Target, a LysR family transcriptional regulator from Pseudomonas (possibly a single domain): MDVRHGRPNWPSYEVRTVRNEAVAVLAAPGLLAQRPVSQAADLLDCELILSEATLLKWPEWFAQQGLALPEKPYTLSFDRSYMTLEAASLGLGFALESTLLARKYLDSGALVEVAPQAFSAPVAAHHLVFPKAHSSFPRVRRFLGWMESELGHDFVF

Starting binder, a nanobody: EVQLQASGGGLVQAGGSLRLSCAASGRTFSIYPMAWFRQAPGKEREFVTAINGSGDSTSYTDSVKGRFTISRDNAKNTVYLEMNSLKPEDTAVYYCATSNYRSARVIPLEELYLYWGQGTQVTVSS

Computed backbone of the complex, before any changes:
């Protein structure tokens, strides 16, 4: 039994989404005081931090908002989400990241979600993977039941 | 469309009490902060108090701590300001405001509040 990240594509296996993650636009309050954002188009003139680790990147996010992001180099680009989140928390730009990964920054107020009702995009990022033949095993069913009770709204069968 | 309607102001003697209300409409605001600001004649608008969406984080400017209490009723999309032990220095137009930024902690920066009500006059006589 594994926890795997990415889009599900394991045909011989039972795949259960362990978390539905929301990818959100995140920024430090100090940056927002200087660069208010009320609509997606406002972000076209903002510093956007590229995270290589996310399933949803800025060009696709803008396309979902009905906009095209011009081809411009990113000033800041990181291959790990925690680096992107740290840079955003210092006011260096806007992050497009999972709210689950950003939890400590959101809880402390170092980052806020920008227009979450309009900008957040759900993704199914983490999956529990096991052979289909094991789905009826009592230990597997008890474990899945325990996970559902502990993770609640983040756990999808 | 987001609309905020502040009410409950009036004339009161020093030491008295007032309760202000701010009703929000146009969408559900249970995840957004709500704040009160005030502007006295000839002064810049200043932060008074704010409350986050869940109601578990509040902030008050020093001059009102212990006298003013902010609360919210998310079922009614309404925020309240209980003002006790009022002083002539509290005389101002009181504005309610809200944001489209979700924060777990209240942030007392005027620039983060994008939507504003008309305001309600509070006058405290000596």
């Amino acid at each position: 039994m594994d926890v795997r990240h990415g889009r599900p594509n394991w045909p011989s296996y039972e795949v259960r989404t362990v978390r539905n993650e929301a990818v959100a636009v995140l920024a430090a309050p100090g940056l927002l005081a200087q660069r208010p954002v009320s609509q997606a188009a406002d972000l076209l003139d903002c510093e956007l931090i590229l995270s290589e680790a996310t399933l949803l990147k800025w060009p696709e996010w803008f396309a979902q908002q009905g906009l095209a992001l011009p081809e411009k180099p990113y000033t800041l680009s990181f291959d790990r989400s925690y680096m992107t989140l740290e840079a955003a928390s210092l006011g260096l730009g806007f992050a497009l990241e999972s709210t689950l990964l950003a939890r400590k920054y959101l809880d402390s107020g170092a980052l806020v979600e920008v227009a979450p009702q309009a900008f957040s995009a759900p993704v199914a990022a983490h999956h529990l993977v096991f052979p289909k033949a094991h789905s009826s095993f009592p230990r597997v069913r008890r474990f899945l039941g325990w996970m559902e009770s502990e993770l609640g709204h983040d756990f999808v069968f | 469309e987001v609309q905020l309607q502040a009410s409950g102001g009036g004339l009161v003697q020093a030491g008295g009490s007032l309760r202000l209300s701010c009703a929000a409409s146009g969408r559900t605001f249970s995840i957004y902060p709500m704040a009160w600001f005030r502007q006295a004649p000839g002064k810049e608008r200043e932060f008074v108090t704010a409350i986050n969406g869940s109601g578990d984080s509040t902030s008050y400017t020093d001059s009102v701590k212990g006298r003013f209490t902010i609360s919210r009723d998310n079922a009614k999309n309404t925020v309240y300001l209980e003002m006790n032990s009022l002083k002539p220095e509290d005389t101002a137009v009181y504005y309610c405001a809200t944001s489209n930024y979700r924060s777990a902690r209240v942030i007392p920066l005027e620039e983060l509040y994008l939507y504003w009500g008309q305001g309600t006059q509070v006058t405290v006589s000596s």

The site combines helical target residues (P29, L32, A33, L106 to S108, P116, Q117), a strand (V112 to V114) and nearby loops (P36 to S38, G109, A115). The binder meets it mainly through CDR3, with CDR1 at one edge. Residues are numbered sequentially along each chain, not by an antibody scheme. All structures and outcomes here are computed predictions, and real binding may differ.

## Step 1: S103Y

The binder's S103, in CDR3, rests against target V112. Were it to become tyrosine, the predicted result would be essentially no change in binding, so the starting design stays.

The tyrosine also rests on V112, while binder Y101 loses its contact there. The larger ring may simply trade one contact for another.

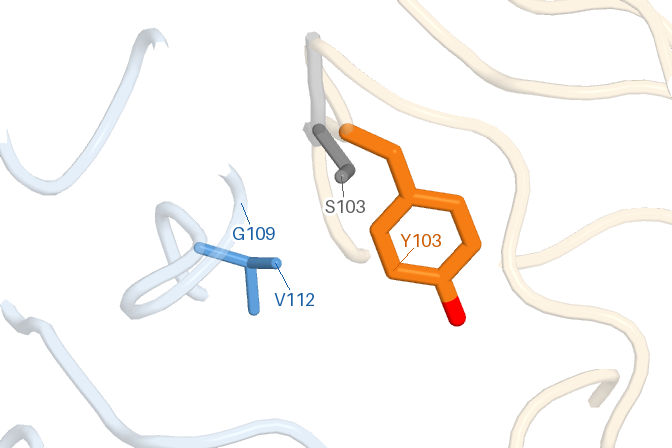
S103Y beside target G109 and V112, with the old side chain gray, the new one orange and target residues blue. Throughout, dashed lines are the polar contacts of just the one model drawn; a bond that most other predictions lack is treated as absent in the text.

## Step 2: L112Q

Binder L112, in CDR3, lies against the nonpolar target residues P29, L32 and A33. In this model, L112Q leaves the binder far worse at binding, and it is dropped.

Glutamine stays on P29 and hydrogen-bonds to its backbone, but loses L32 and A33. Binder L114 gains contact with target S38. These gains apparently cannot replace leucine's hydrophobic fit.

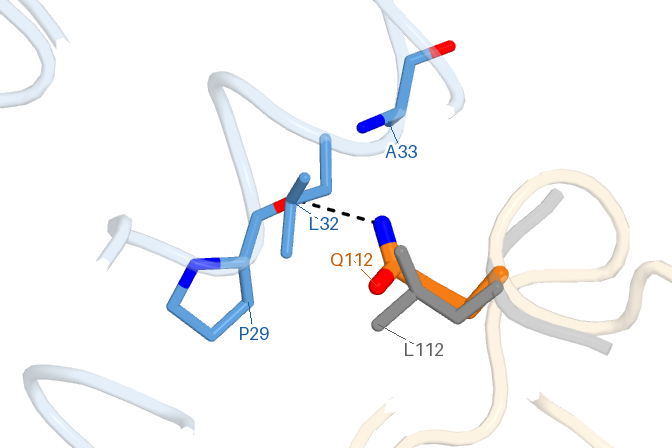
L112Q with target P29, L32 and A33.

## Step 3: R105N

Binder R105, in CDR3, lies on target G109, just past a helix. In a word, the prediction for R105N is neutral, and arginine stays.

Asparagine exchanges that contact for a hydrogen bond to the backbone of target S108, while binder N100 and L114 settle against target A115 and S38. A positive charge seems dispensable here.

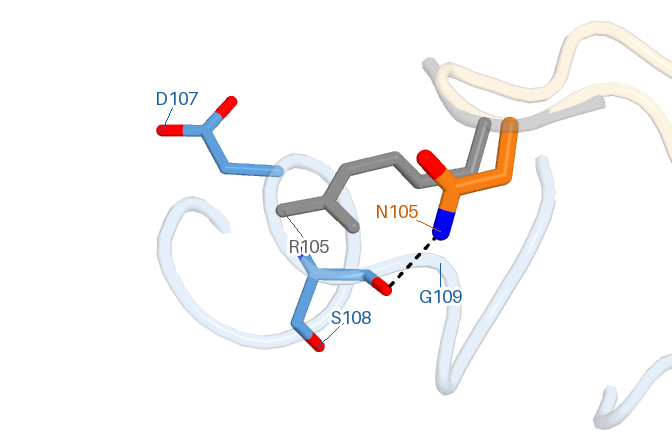
R105N with target D107, S108 and G109.

## Step 4: A104T+L109K

In CDR3, binder A104 contacts target D107, and binder L109 grazes target P29 and A33. Together, A104T+L109K is predicted to disfavor binding, and neither is kept.

Threonine leaves D107 and hydrogen-bonds to the backbone of target L106, while lysine only brushes P29. Binder L112 loses A33, and binder L114 gains target S38. A charge beside the nonpolar patch could be costly, but either substitution might be responsible.

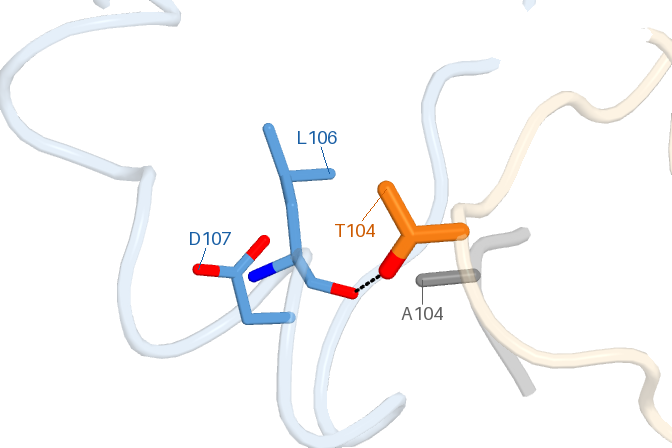
A104T with target L106 and D107.

## Step 5: R105G

This substitution removes the binder side chain that lies on target G109. R105G yields a binder predicted to be looser than the best design so far, and is set aside.

Glycine holds no lasting contact with the target, although binder N100 and L114 gain the same contacts as in step 3. Lost packing and a more flexible loop are both plausible costs.

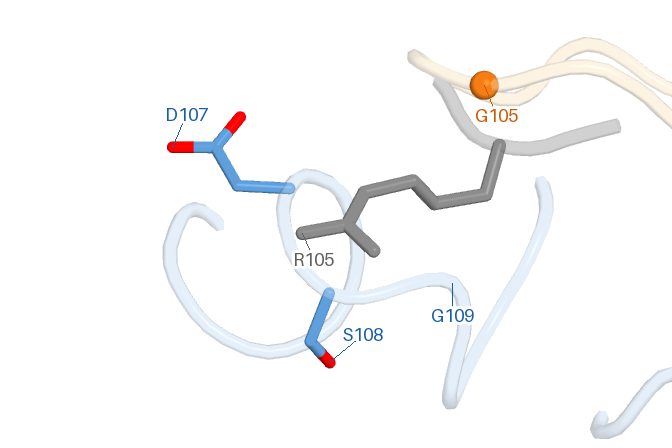
R105G with target D107, S108 and G109.

## Step 6: L109I

Binder L109 only skims target P29 and A33. If L109I is made, predicted binding is comparable, so leucine remains.

Isoleucine just brushes A33. Exchanging similar hydrophobic side chains at the rim probably alters little.

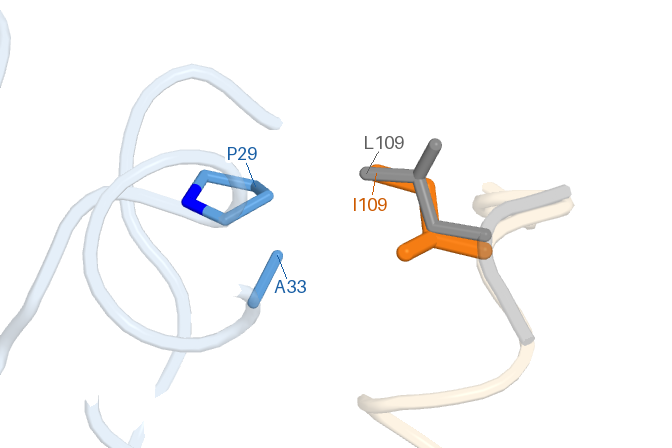
L109I with target P29 and A33.

## Step 7: R105K

The binder's arginine on target G109 now becomes lysine. Were the binder to take on R105K, the expected result would be improved binding, and this becomes the best design so far.

Lysine keeps the G109 contact, and binder N100 gains packing against target A115. That gain also accompanied asparagine and glycine, so it cannot explain the result alone. The slimmer side chain may fit the helix end more easily.

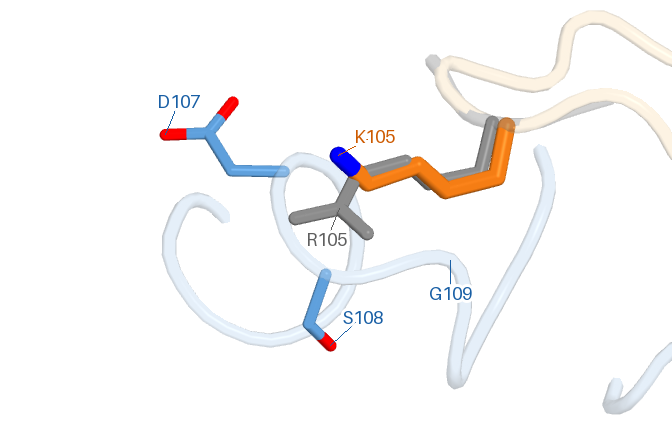
R105K with target D107, S108 and G109.

## Step 8: I31V+Y115H

Binder I31, in CDR1, leans on target Q117, and binder Y115, in CDR3, grazes target S38. In this model, I31V+Y115H appears to leave binding no better or worse, and the pair is not kept.

Valine merely brushes target P116, and histidine makes no persistent contact. Both positions look peripheral, though opposing effects could cancel.

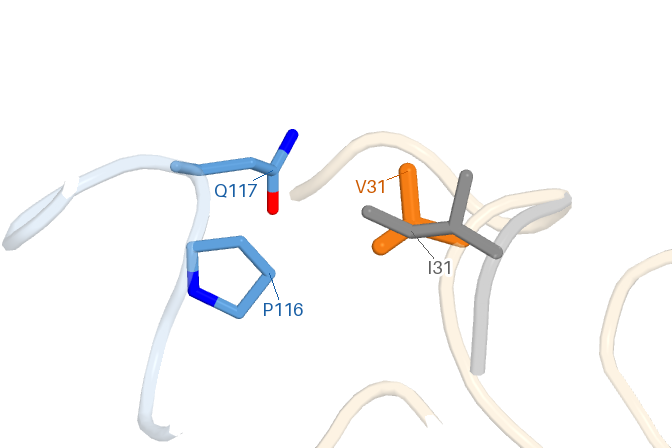
I31V with target P116 and Q117.

## Step 9: Y32F

Binder Y32, in CDR1, sits against target P116 and Q117 and hydrogen-bonds to the latter. Summed up in a word, the modelled effect of Y32F is neutral, so tyrosine stays.

Phenylalanine preserves the packing without the hydrogen bond. That bond probably adds little, as is common where water can supply an alternative partner.

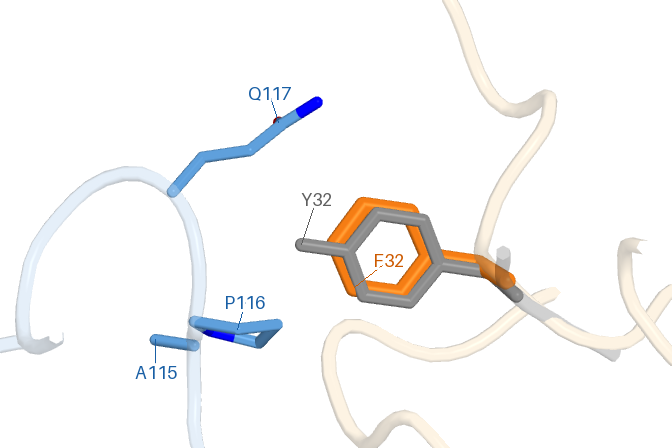
Y32F with target A115, P116 and Q117.

## Step 10: K105P

Binder K105, carried forward from step 7, rests on target G109. K105P is predicted to favor binding, and this variant becomes the best design so far.

Proline lies against both target S108 and G109, although binder L112 loses target A33. Its compact ring may suit the helix end while stiffening CDR3, an interpretation consistent with glycine's poorer showing.

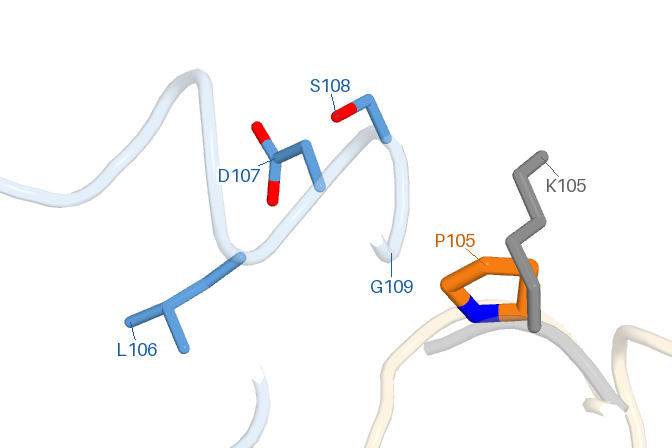
K105P with target L106, D107, S108 and G109.

## Step 11: Y32F

With P105 in place, binder Y32 still packs against target P116 and Q117 and hydrogen-bonds to Q117. Y32F, applied to this binder, yields predicted binding equivalent to the best design so far, and is not adopted.

Again the ring keeps its contacts while the hydrogen bond disappears, reinforcing the idea that the hydroxyl is optional.

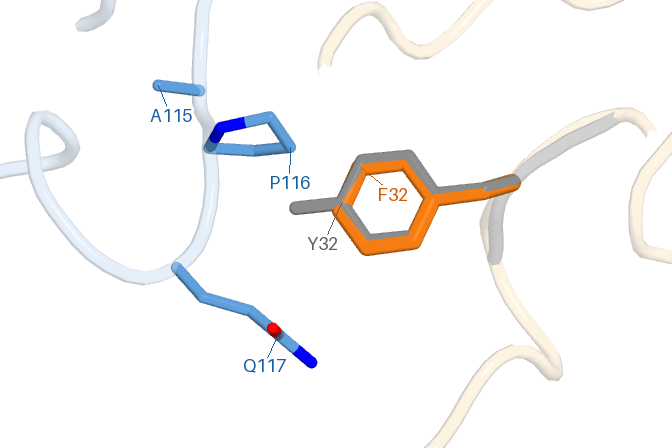
Y32F in the P105 design, with target A115, P116 and Q117.

## Step 12: Y101L

Binder Y101, in CDR3, nestles among target L32, V112 and V114 and hydrogen-bonds to the backbone of target V37. If Y101L is made, binding is predicted to be far poorer, so tyrosine is retained.

Leucine reaches the same hydrophobic residues, but the hydrogen bond is gone and the binder shifts on the target. Hydrophobicity alone seems insufficient: the ring and its hydroxyl probably fix the binder's position together.

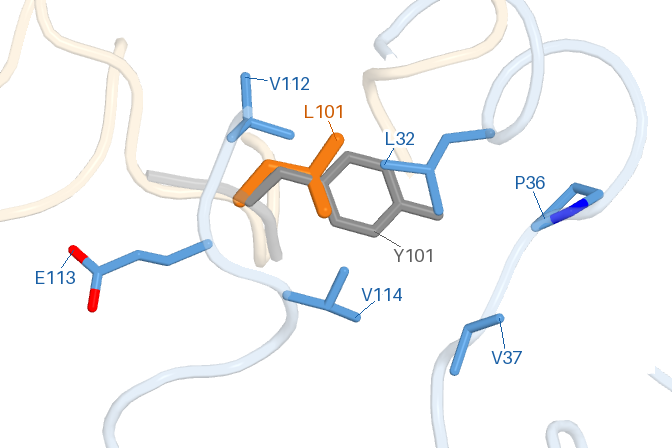
Y101L with target L32, P36, V37, V112, E113 and V114.

## Step 13: E111I

Binder E111, in CDR3, lies against target A33. Were the binder to take on E111I, the predicted result would be a large loss of binding, and the substitution is discarded.

The model cannot place this variant on the target with confidence, so its contacts are unknown. The modest A33 contact does not explain such a loss. Glutamate may support the loop's shape in a way that branched, nonpolar isoleucine cannot.

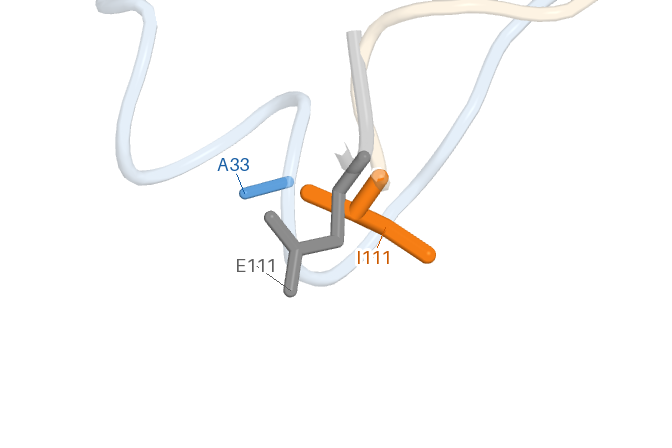
E111I near target A33, with the variant laid onto the earlier design's pose.

## Step 14: L112W

Binder L112 now contacts target P29 and L32. In this model, L112W appears to make binding much worse, and leucine stays.

Tryptophan keeps P29 but exchanges L32 for target V112. Binder Y101 loses V112, and binder Y32 lets go of target Q117. The bulky ring probably crowds the interface. Taken with step 2, this suggests the position needs both nonpolar character and moderate size.

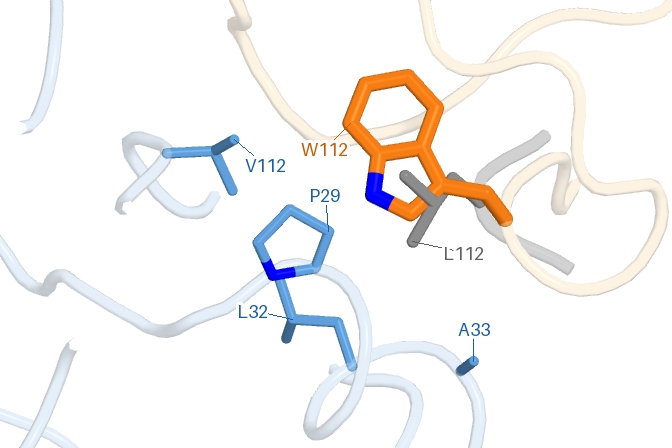
L112W with target P29, L32, A33 and V112.

## Step 15: R27E+S103M

Binder R27, in CDR1, grazes target Q117, while binder S103 rests on target V112. The one-word prediction for R27E+S103M is better, and both are carried into the best design so far.

Glutamate has no stable target contact, and methionine only skims V112. Binder T28 takes over from Y32 at Q117, and binder A104 loses target D107. These contacts do not clearly explain the gain, and neither substitution can be credited alone.

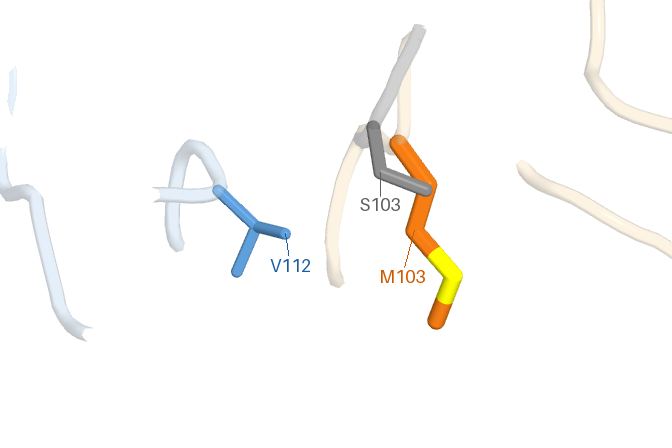
S103M with target V112.

## Step 16: R102G

Binder R102, in CDR3, packs against target E113 and P116, and holds E113 through both a salt bridge and a backbone-to-backbone hydrogen bond. R102G is predicted to disfavor binding and is not kept.

Only the backbone bond survives. The loss likely reflects the missing charge pair and packing, perhaps with added loop flexibility.

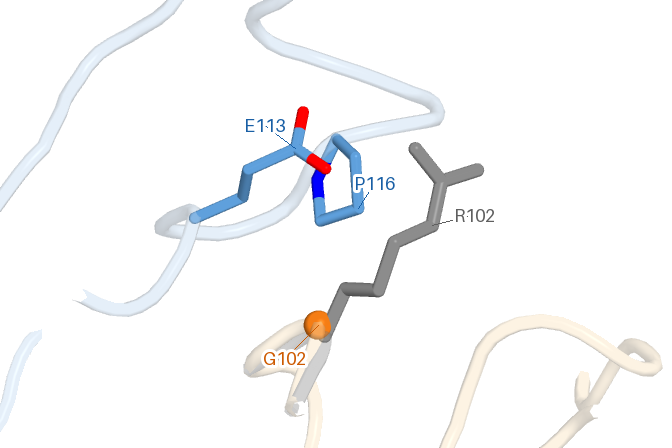
R102G with target E113 and P116.

## The resulting design

The best design overall comes from step 15 and differs from the start by R27E+S103M+R105P. It is predicted to bind far better than the starting nanobody, with a confidently modelled interface.

Final sequence: EVQLQASGGGLVQAGGSLRLSCAASGETFSIYPMAWFRQAPGKEREFVTAINGSGDSTSYTDSVKGRFTISRDNAKNTVYLEMNSLKPEDTAVYYCATSNYRMAPVIPLEELYLYWGQGTQVTVSS

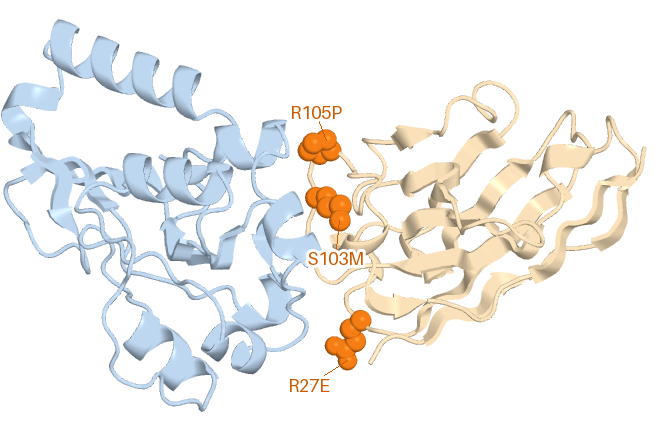
The whole final complex, with the target pale blue, the binder pale orange and the side chains that differ from the start as orange spheres.

## What this target wants

The predictions favor an interface carried by CDR3. Binder position 101 suits tyrosine, which fits among target L32, V112 and V114 while bonding to the V37 backbone. Position 102 suits arginine, paired with target E113. Beside them, binder N100, never varied, hydrogen-bonds to the backbone of target V37 and A115. Binder position 112 favors a medium hydrophobic side chain, leucine, against target P29 and L32. At binder position 105, proline does best of the residues tried, lying along target D107 to G109 in the final model.

The edges appear more tolerant: either tyrosine or phenylalanine serves at binder position 32, and either leucine or isoleucine at 109. R27E+S103M is favored as a pair.

In the binder, the predictions argue against glycine at 102 or 105, leucine at 101, a polar or oversized residue at 112, and the combination A104T+L109K. They also favor keeping E111, even though its visible contact is modest.